The residue that stood out most on this face of the target was an aspartate: an acid on a helix, sharing its patch with several greasy side chains. The target was a PqqD family protein from an unclassified member of Candidatus Omnitrophota, and the binder was a nanobody. Structures and binding effects alike were predicted by computer, and nothing here was measured.

Target sequence: MVTSGFWNRVYRKNSNFIAREIAGEIIIVPIKREAQELSAIYNLSNEVAVRIWKLINGKRTLSEIKEKILQEFDVKEQQLKKDLREFIADLEKVGAVKKK

Starting nanobody: QVQLVESGGGSVQAGGSLRLSCAASGSISSFSAMGWFRQAPGKEREGVAALTTRFGLAYYANSVKGRFTVSLDNAKNTVYLQMNSLKPEDTALYYCAAREYYSSDWPSPENYGYWGQGTQVTVSA

Backbone model:
């Protein structure tokens, strides 16, 4: 019940990261104002994850992203809901996306 | 009970390549993340490369970016570490590790509950 707002959330990509697509994968590199904070890079190679990343635009709700993925991929909705929650949490933790 | 067994370590000259493999003795479907950690003599264990098992979000330490690639083969229950352009400072005992329950801090070694015995990588100048 307290999580009913999750699917109405809108996320945007954090402008402190640069993302490039290379051969179907997304490479995400932080732009740090201080050199000591440039300690890691991230990569997305899963086809569904790459598509979710591309759909995050500061305007679509997570529900709308979920529905687009269900239309485009043969995945079960309940599994996608769990996976998307975990994926968004991962992206937010590393700072690649921000809740709008 | 799942066991992790590393292989592929060894000695190589600087600039060379090695591929580490980590075979799980059972299904990895219950793991939320798997990856590679290393420990050089006199240093703390550090994360090298790890990925989430569902969507493959991979983390790479800055010291190995562009040189190392982590990957997962679910059918073989195996995680790999391809190491290219090796440097003497990459010399360490490399551990495969897995985390069973979800956590958003998966790049950190904390809360990894399954560890291999380690495989030695030695890079000579």

Numbering runs straight along each chain and follows no antibody scheme. The aspartate is D83 of the target. In the starting model, R54 in the binder's CDR2 formed a salt bridge with it, although the target's K82, another positive charge, lay close by. Next door, binder F55 packed on target V48, A49, I52, D83 and F87. Further along, the binder's A58, Y60 and N62 paired backbone to backbone with target N43, I41 and S39, while Y59 lay on A40 and Y42, and L57 rested on L44. CDR3 reached the helix through Y102, which packed on E86 and D90 and hydrogen-bonded to both, and S104, which touched K93. Each step below was compared with the best design so far, which at first was this starting nanobody.

The first step was a single CDR2 swap, F55->D. It was predicted to be strongly damaging, and the starting design was kept. F55 had been the binder's main greasy contact with the helices, and with D in its place the model no longer settled on a reliable arrangement. A likely reason is charge: the new acid would have faced V48, A49, I52 and F87, with the target's own acid D83 alongside.

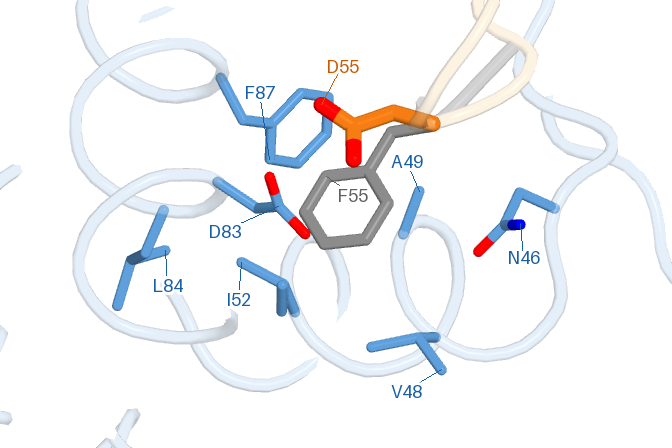
Close-up of F55->D, with the old side chain in gray, the new one in orange and target residues including V48, I52, D83 and F87 in blue. In every panel, a dashed line is a polar contact in that particular model; some don't hold up in repeat predictions, and the text doesn't count them.

The next step combined three CDR2 swaps with one in CDR3: R54->S + F55->H + A58->I + D105->W. Predicted affinity fell sharply, so the best design so far did not change. Before the swaps, R54 held D83, F55 filled the greasy patch, A58 paired with N43 through its backbone, and D105 only grazed K93. None of the replacements could be placed with confidence. Losing the positive charge opposite D83 may have contributed, but the four swaps came together and the blame cannot be divided.

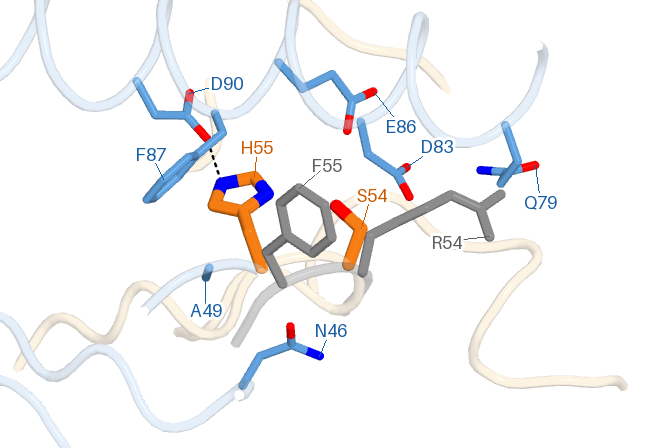
Close-up of R54->S and F55->H, with target residues including Q79, D83, E86 and F87.

Another group of four followed, F31->L + S32->Y in CDR1 and F55->L + G56->R in CDR2. As a set it was predicted to be tolerated, about level with the best design so far, which stayed in place. L55 kept V48, D83 and F87 but gave up A49 and I52. Y32, where S32 had made no steady contact, now packed on E86 and hydrogen-bonded to D90; R56 settled on N46, and the unchanged L57 also reached Y42. Residue 31 touched nothing steadily before or after. Gains and losses may have balanced, though the group does not show which swap did what.

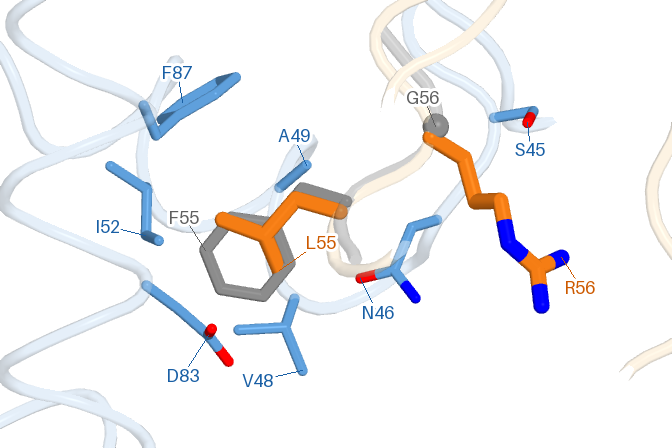
Close-up of F55->L and G56->R, with target residues including N46, V48, D83 and F87.

In the step after that, L57->P changed one CDR2 residue. The swap was predicted to be highly damaging and was not carried forward. L57 had packed on target L44, next to the stretch where the binder's backbone paired with the target strand. With P there, no dependable pose was found. Proline is stiffer and smaller than leucine, so it probably suited neither the greasy contact nor the shape of the loop.

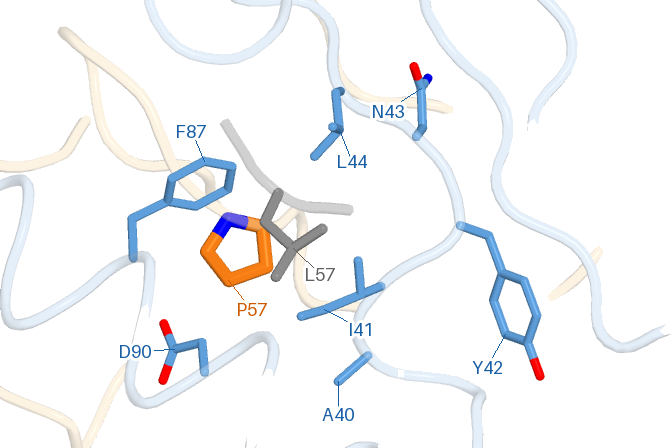
Close-up of L57->P, with target residues including Y42, N43, L44 and F87.

CDR3 came next, with S104->I. Predicted affinity was essentially unchanged, and the best design so far remained the starting one. S104 had packed on K93; I104 kept that contact and added A89, while neighboring D105 formed a salt bridge with K93. The extra contacts brought no predicted gain, and the model does not say why.

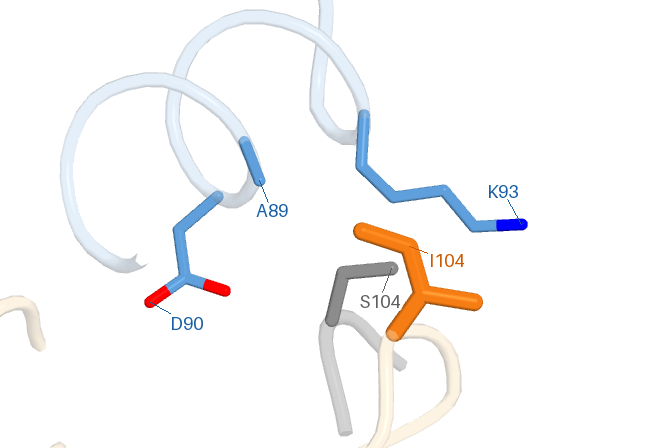
Close-up of S104->I, with target residues A89, D90 and K93.

F55->L then appeared alone. This time predicted affinity increased, and the swap was carried forward into a new best design. L55 packed on V48, D83 and F87, without the A49 and I52 contacts that F55 had made. Leucine is greasy like phenylalanine but smaller, and may have fitted the patch with less strain. The same swap had been merely level within the earlier group of four, so something among its companions probably offset the benefit.

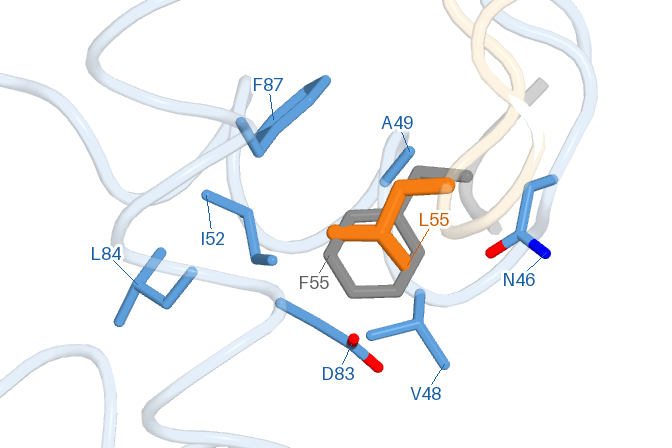
Close-up of F55->L, with target residues including V48, A49, I52, D83 and F87.

The following step, P107->D, altered a CDR3 residue with no steady contact to the target. It was predicted to be damaging, and the design with L55 was retained. D107 made no steady contact either. Elsewhere, Y59 gained packing on D90, but Y60 lost its backbone pairing with I41. That lost pairing may account for part of the drop; how a distant CDR3 swap caused it is not clear from the contacts.

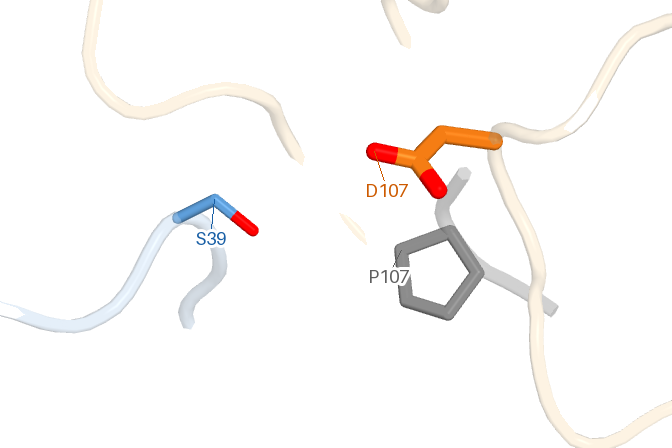
Close-up of P107->D, with target residue S39.

Four CDR3 swaps then arrived together: R99->T + Y102->K + D105->L + W106->V. The set was predicted to be highly advantageous, and all four were carried forward. Y102 had packed on E86, A89 and D90 and hydrogen-bonded to D90, whereas K102 came only lightly near E86. D105 had packed on K93; L105 moved its contact to Y42. W106 had covered Y42 and D90, and V106 kept only Y42. Residue 99 had no steady contact in either version. S103 gained a backbone hydrogen bond to K93 as S104 lost its packing there. Replacing an acid with a greasy residue beside Y42, and placing a positive charge near E86, both make chemical sense, but the gain belongs to the set.

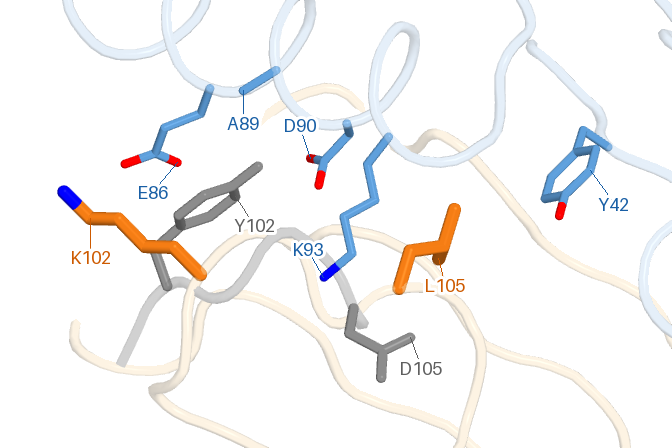
Close-up of Y102->K and D105->L, with target residues Y42, E86, A89, D90 and K93.

S103->T tested the residue that had just gained that bond. Predicted affinity dropped steeply, and the best design so far kept its serine. S103 had used its backbone to hydrogen-bond to K93. T103 lost the bond and packed on A89 instead. Threonine is only slightly bulkier, but that extra size was probably enough to shift this tight contact.

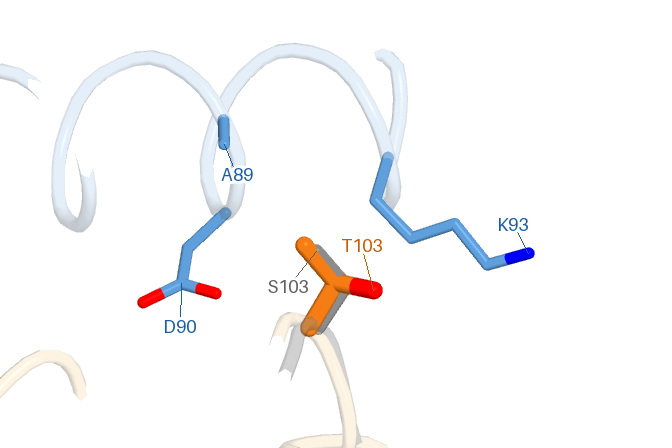
Close-up of S103->T, with target residues A89, D90 and K93.

Back in CDR2, the step A58->T was predicted to be strongly damaging, so A58 stayed. The backbone pairing with N43 survived the swap, and T58 even packed on N43 as well. The listed contacts therefore do not explain the loss. One possibility is that the strand edge had little room for a larger side chain.

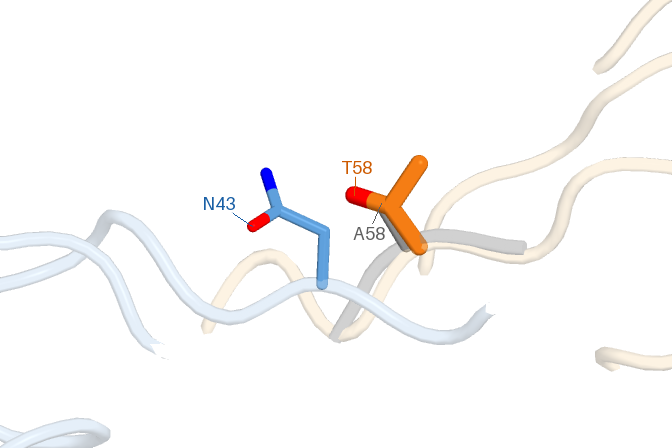
Close-up of A58->T, with target residue N43.

Next, L57->Y put an aromatic residue where leucine had been packing on L44, D90 and L91. Predicted affinity was again much lower, and L57 was kept. On paper Y57 looked well connected: it packed on L44, F87 and D90, its side chain hydrogen-bonded to D90 and to the backbone of F87, and R54 picked up Q79. It did, however, lose L91. Tyrosine is larger and more polar than leucine, which may have suited this greasy spot poorly despite the added bonds.

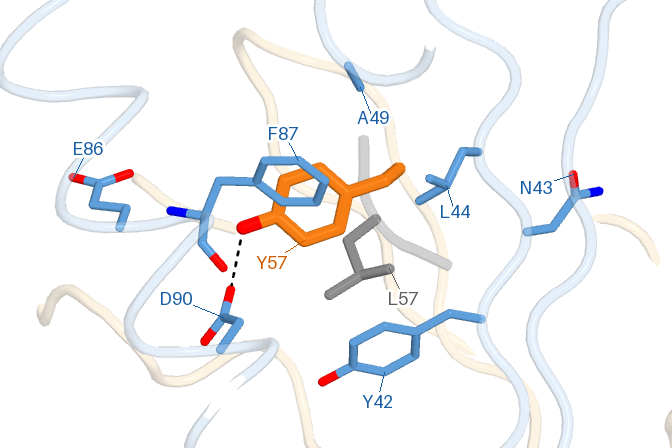
Close-up of L57->Y, with target residues including L44, E86, F87 and D90.

A CDR2 group came after it: T52->I + L55->V + G56->K + Y59->F. Together these were predicted to be severely damaging, and none was carried forward. T52 had only brushed D90 and G56 had only brushed N43, but L55 packed on V48, D83 and F87, and Y59 lay on A40 and Y42. No trustworthy pose emerged for the variant. Valine is shorter than leucine and may have filled the patch less well, yet nothing here separates its effect from the other three.

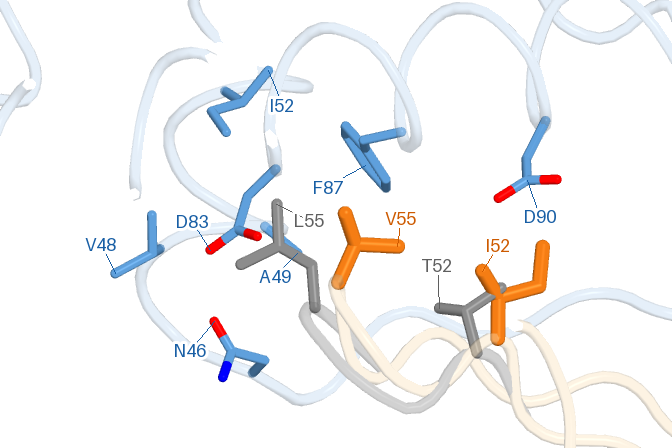
Close-up of T52->I and L55->V, laid onto the earlier design's pose, with target residues including V48, D83, F87 and D90.

L57->I made a subtler change at a familiar position. Even so, it was predicted to be highly damaging, and the leucine remained. I57 packed on L44, F87 and L91, trading the D90 contact for one with F87. The two side chains are equally greasy and the same size, so the difference probably lay in shape, since isoleucine branches closer to the backbone.

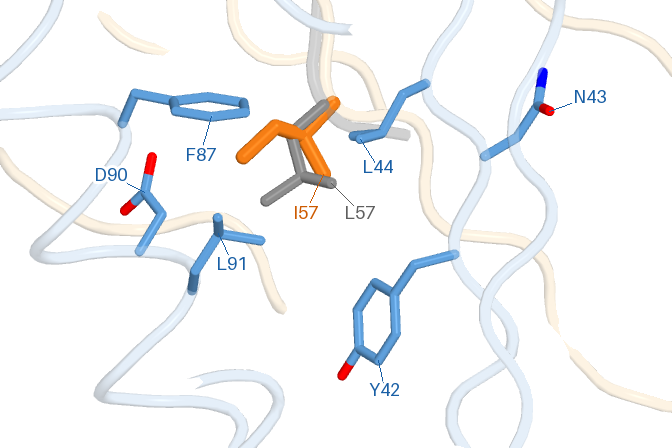
Close-up of L57->I, with target residues including L44, F87, D90 and L91.

The step L55->F restored the starting residue within the improved design. Predicted affinity decreased, so L55 stayed. F55 regained A49 and I52 while keeping V48, D83 and F87, yet the model still ranked it lower. This agreed with the earlier swap in the other direction: touching more of the patch was not the same as suiting it, and the smaller side chain probably fitted better.

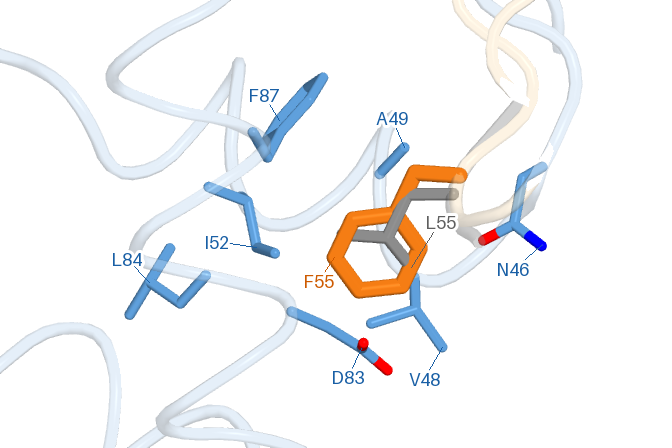
Close-up of L55->F, with target residues including V48, A49, I52, D83 and F87.

In CDR3, K102->R exchanged one positive charge for another. The swap was predicted to be damaging, and K102 was retained. The lysine had only skimmed E86, while R102 packed on it and formed a salt bridge. The contacts alone would suggest the opposite result, so they do not explain it; arginine's greater bulk may have carried a cost.

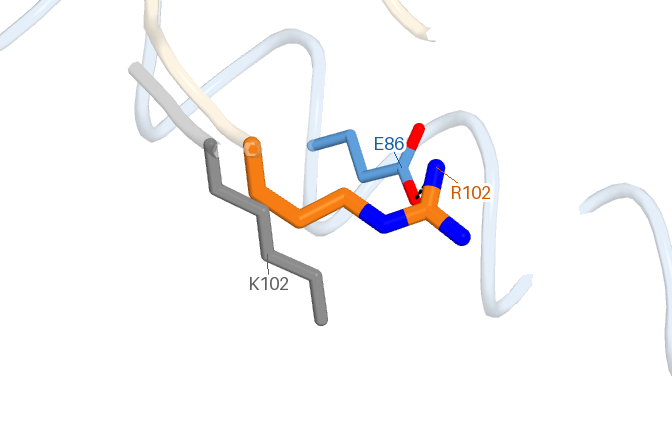
Close-up of K102->R, with target residue E86.

G56->E followed in CDR2. It was predicted to be advantageous, and became part of a new best design. G56 had only grazed N43, and E56 lay lightly against both N43 and N46. Meanwhile R54 gained packing on Q79. A charged, water-loving side chain probably sat comfortably beside two polar asparagines, though such light contacts account for the gain only in part.

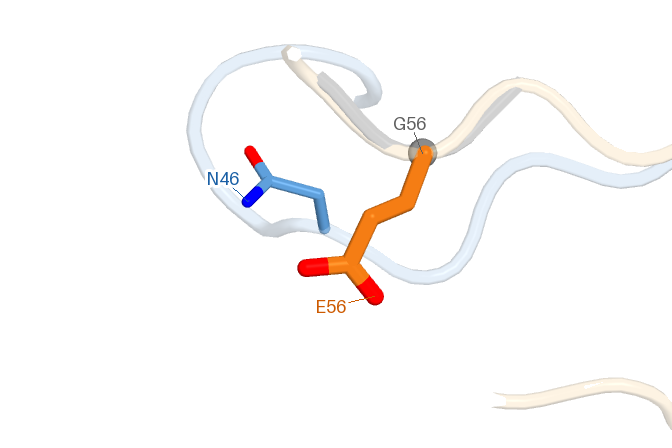
Close-up of G56->E, with target residue N46.

One more mixed group spanned both loops, L57->P + S103->T + L105->N + V106->F. Its predicted affinity was far lower, and the best design so far was unchanged. In that design L57 packed on L44, F87 and L91, S103 held K93 through its backbone and also packed on it, L105 lay on Y42, and V106 skimmed Y42 and V94. The variant yielded no reliable pose. L57->P and S103->T had each been strongly damaging alone in earlier backgrounds, so they were likely contributors; the other two swaps cannot be judged from this step.

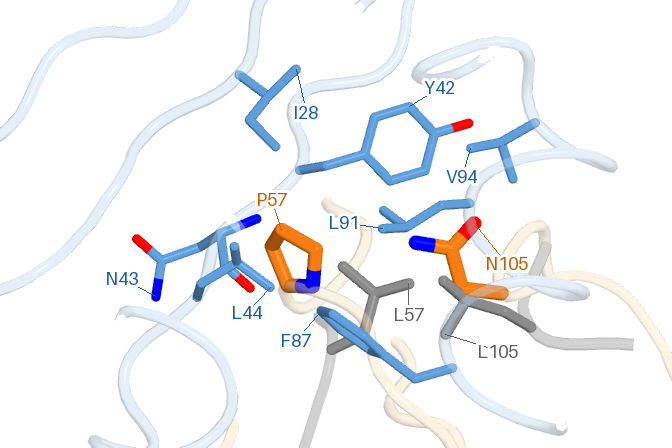
Close-up of L57->P and L105->N, laid onto the earlier design's pose, with target residues including Y42, L44, F87 and L91.

The step L105->R replaced a greasy CDR3 residue with a charged one. It was predicted to be strongly damaging and was set aside. R105 formed a salt bridge with D90 but gave up the packing on Y42, and L57 lost its contact with F87. The new charge pairing apparently did not make up for the lost greasy contacts.

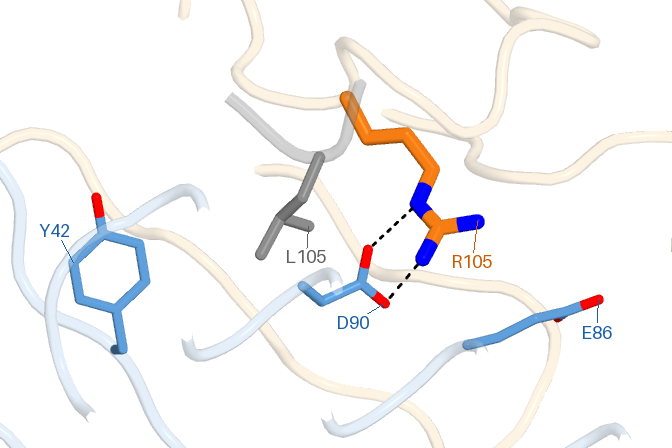
Close-up of L105->R, with target residues Y42, E86 and D90.

The overall best was therefore the design reached with G56->E. It differed from the starting nanobody by F55->L, G56->E, R99->T, Y102->K, D105->L and W106->V, and its predicted affinity was much higher than the start's.

Final nanobody: QVQLVESGGGSVQAGGSLRLSCAASGSISSFSAMGWFRQAPGKEREGVAALTTRLELAYYANSVKGRFTVSLDNAKNTVYLQMNSLKPEDTALYYCAATEYKSSLVPSPENYGYWGQGTQVTVSA

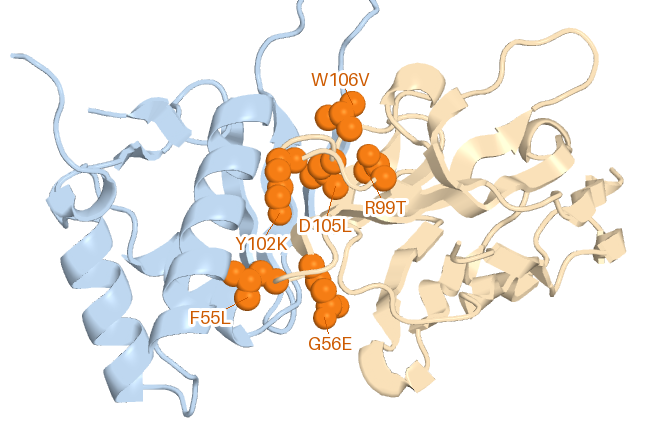
The whole final complex, with the target in pale blue, the nanobody in pale orange and the side chains that differ from the start as orange spheres.

For this target, the predictions favored a binder that runs along the strand at S39 to L44 and reaches over to the helices. Residues 58, 60 and 62 carried the backbone pairing; a small alanine at 58 was preferred to threonine, while 60 and 62 were never varied. Position 55 called for a mid-sized greasy side chain against V48, D83 and F87: leucine beat phenylalanine both ways, and aspartate was strongly disfavored. Position 57 wanted leucine itself, since proline, tyrosine and isoleucine all fared far worse. At 56, glutamate near N43 and N46 improved on glycine. An arginine at 54 facing D83 looks sensible on charge, but it was changed only within a group.

In CDR3, the predictions favored serine at 103, with its backbone bonded to K93, and leucine at 105 against Y42, where arginine did badly. Lysine at 102 near E86 did better than arginine, although its advantage over the original tyrosine was seen only within a set of four. P107 was best left alone despite touching nothing. The main things to avoid were an acid in the greasy patch, added bulk at 58 or 103, and the assumption that more contacts mean better binding: several swaps gained contacts or salt bridges and were still predicted to bind less well.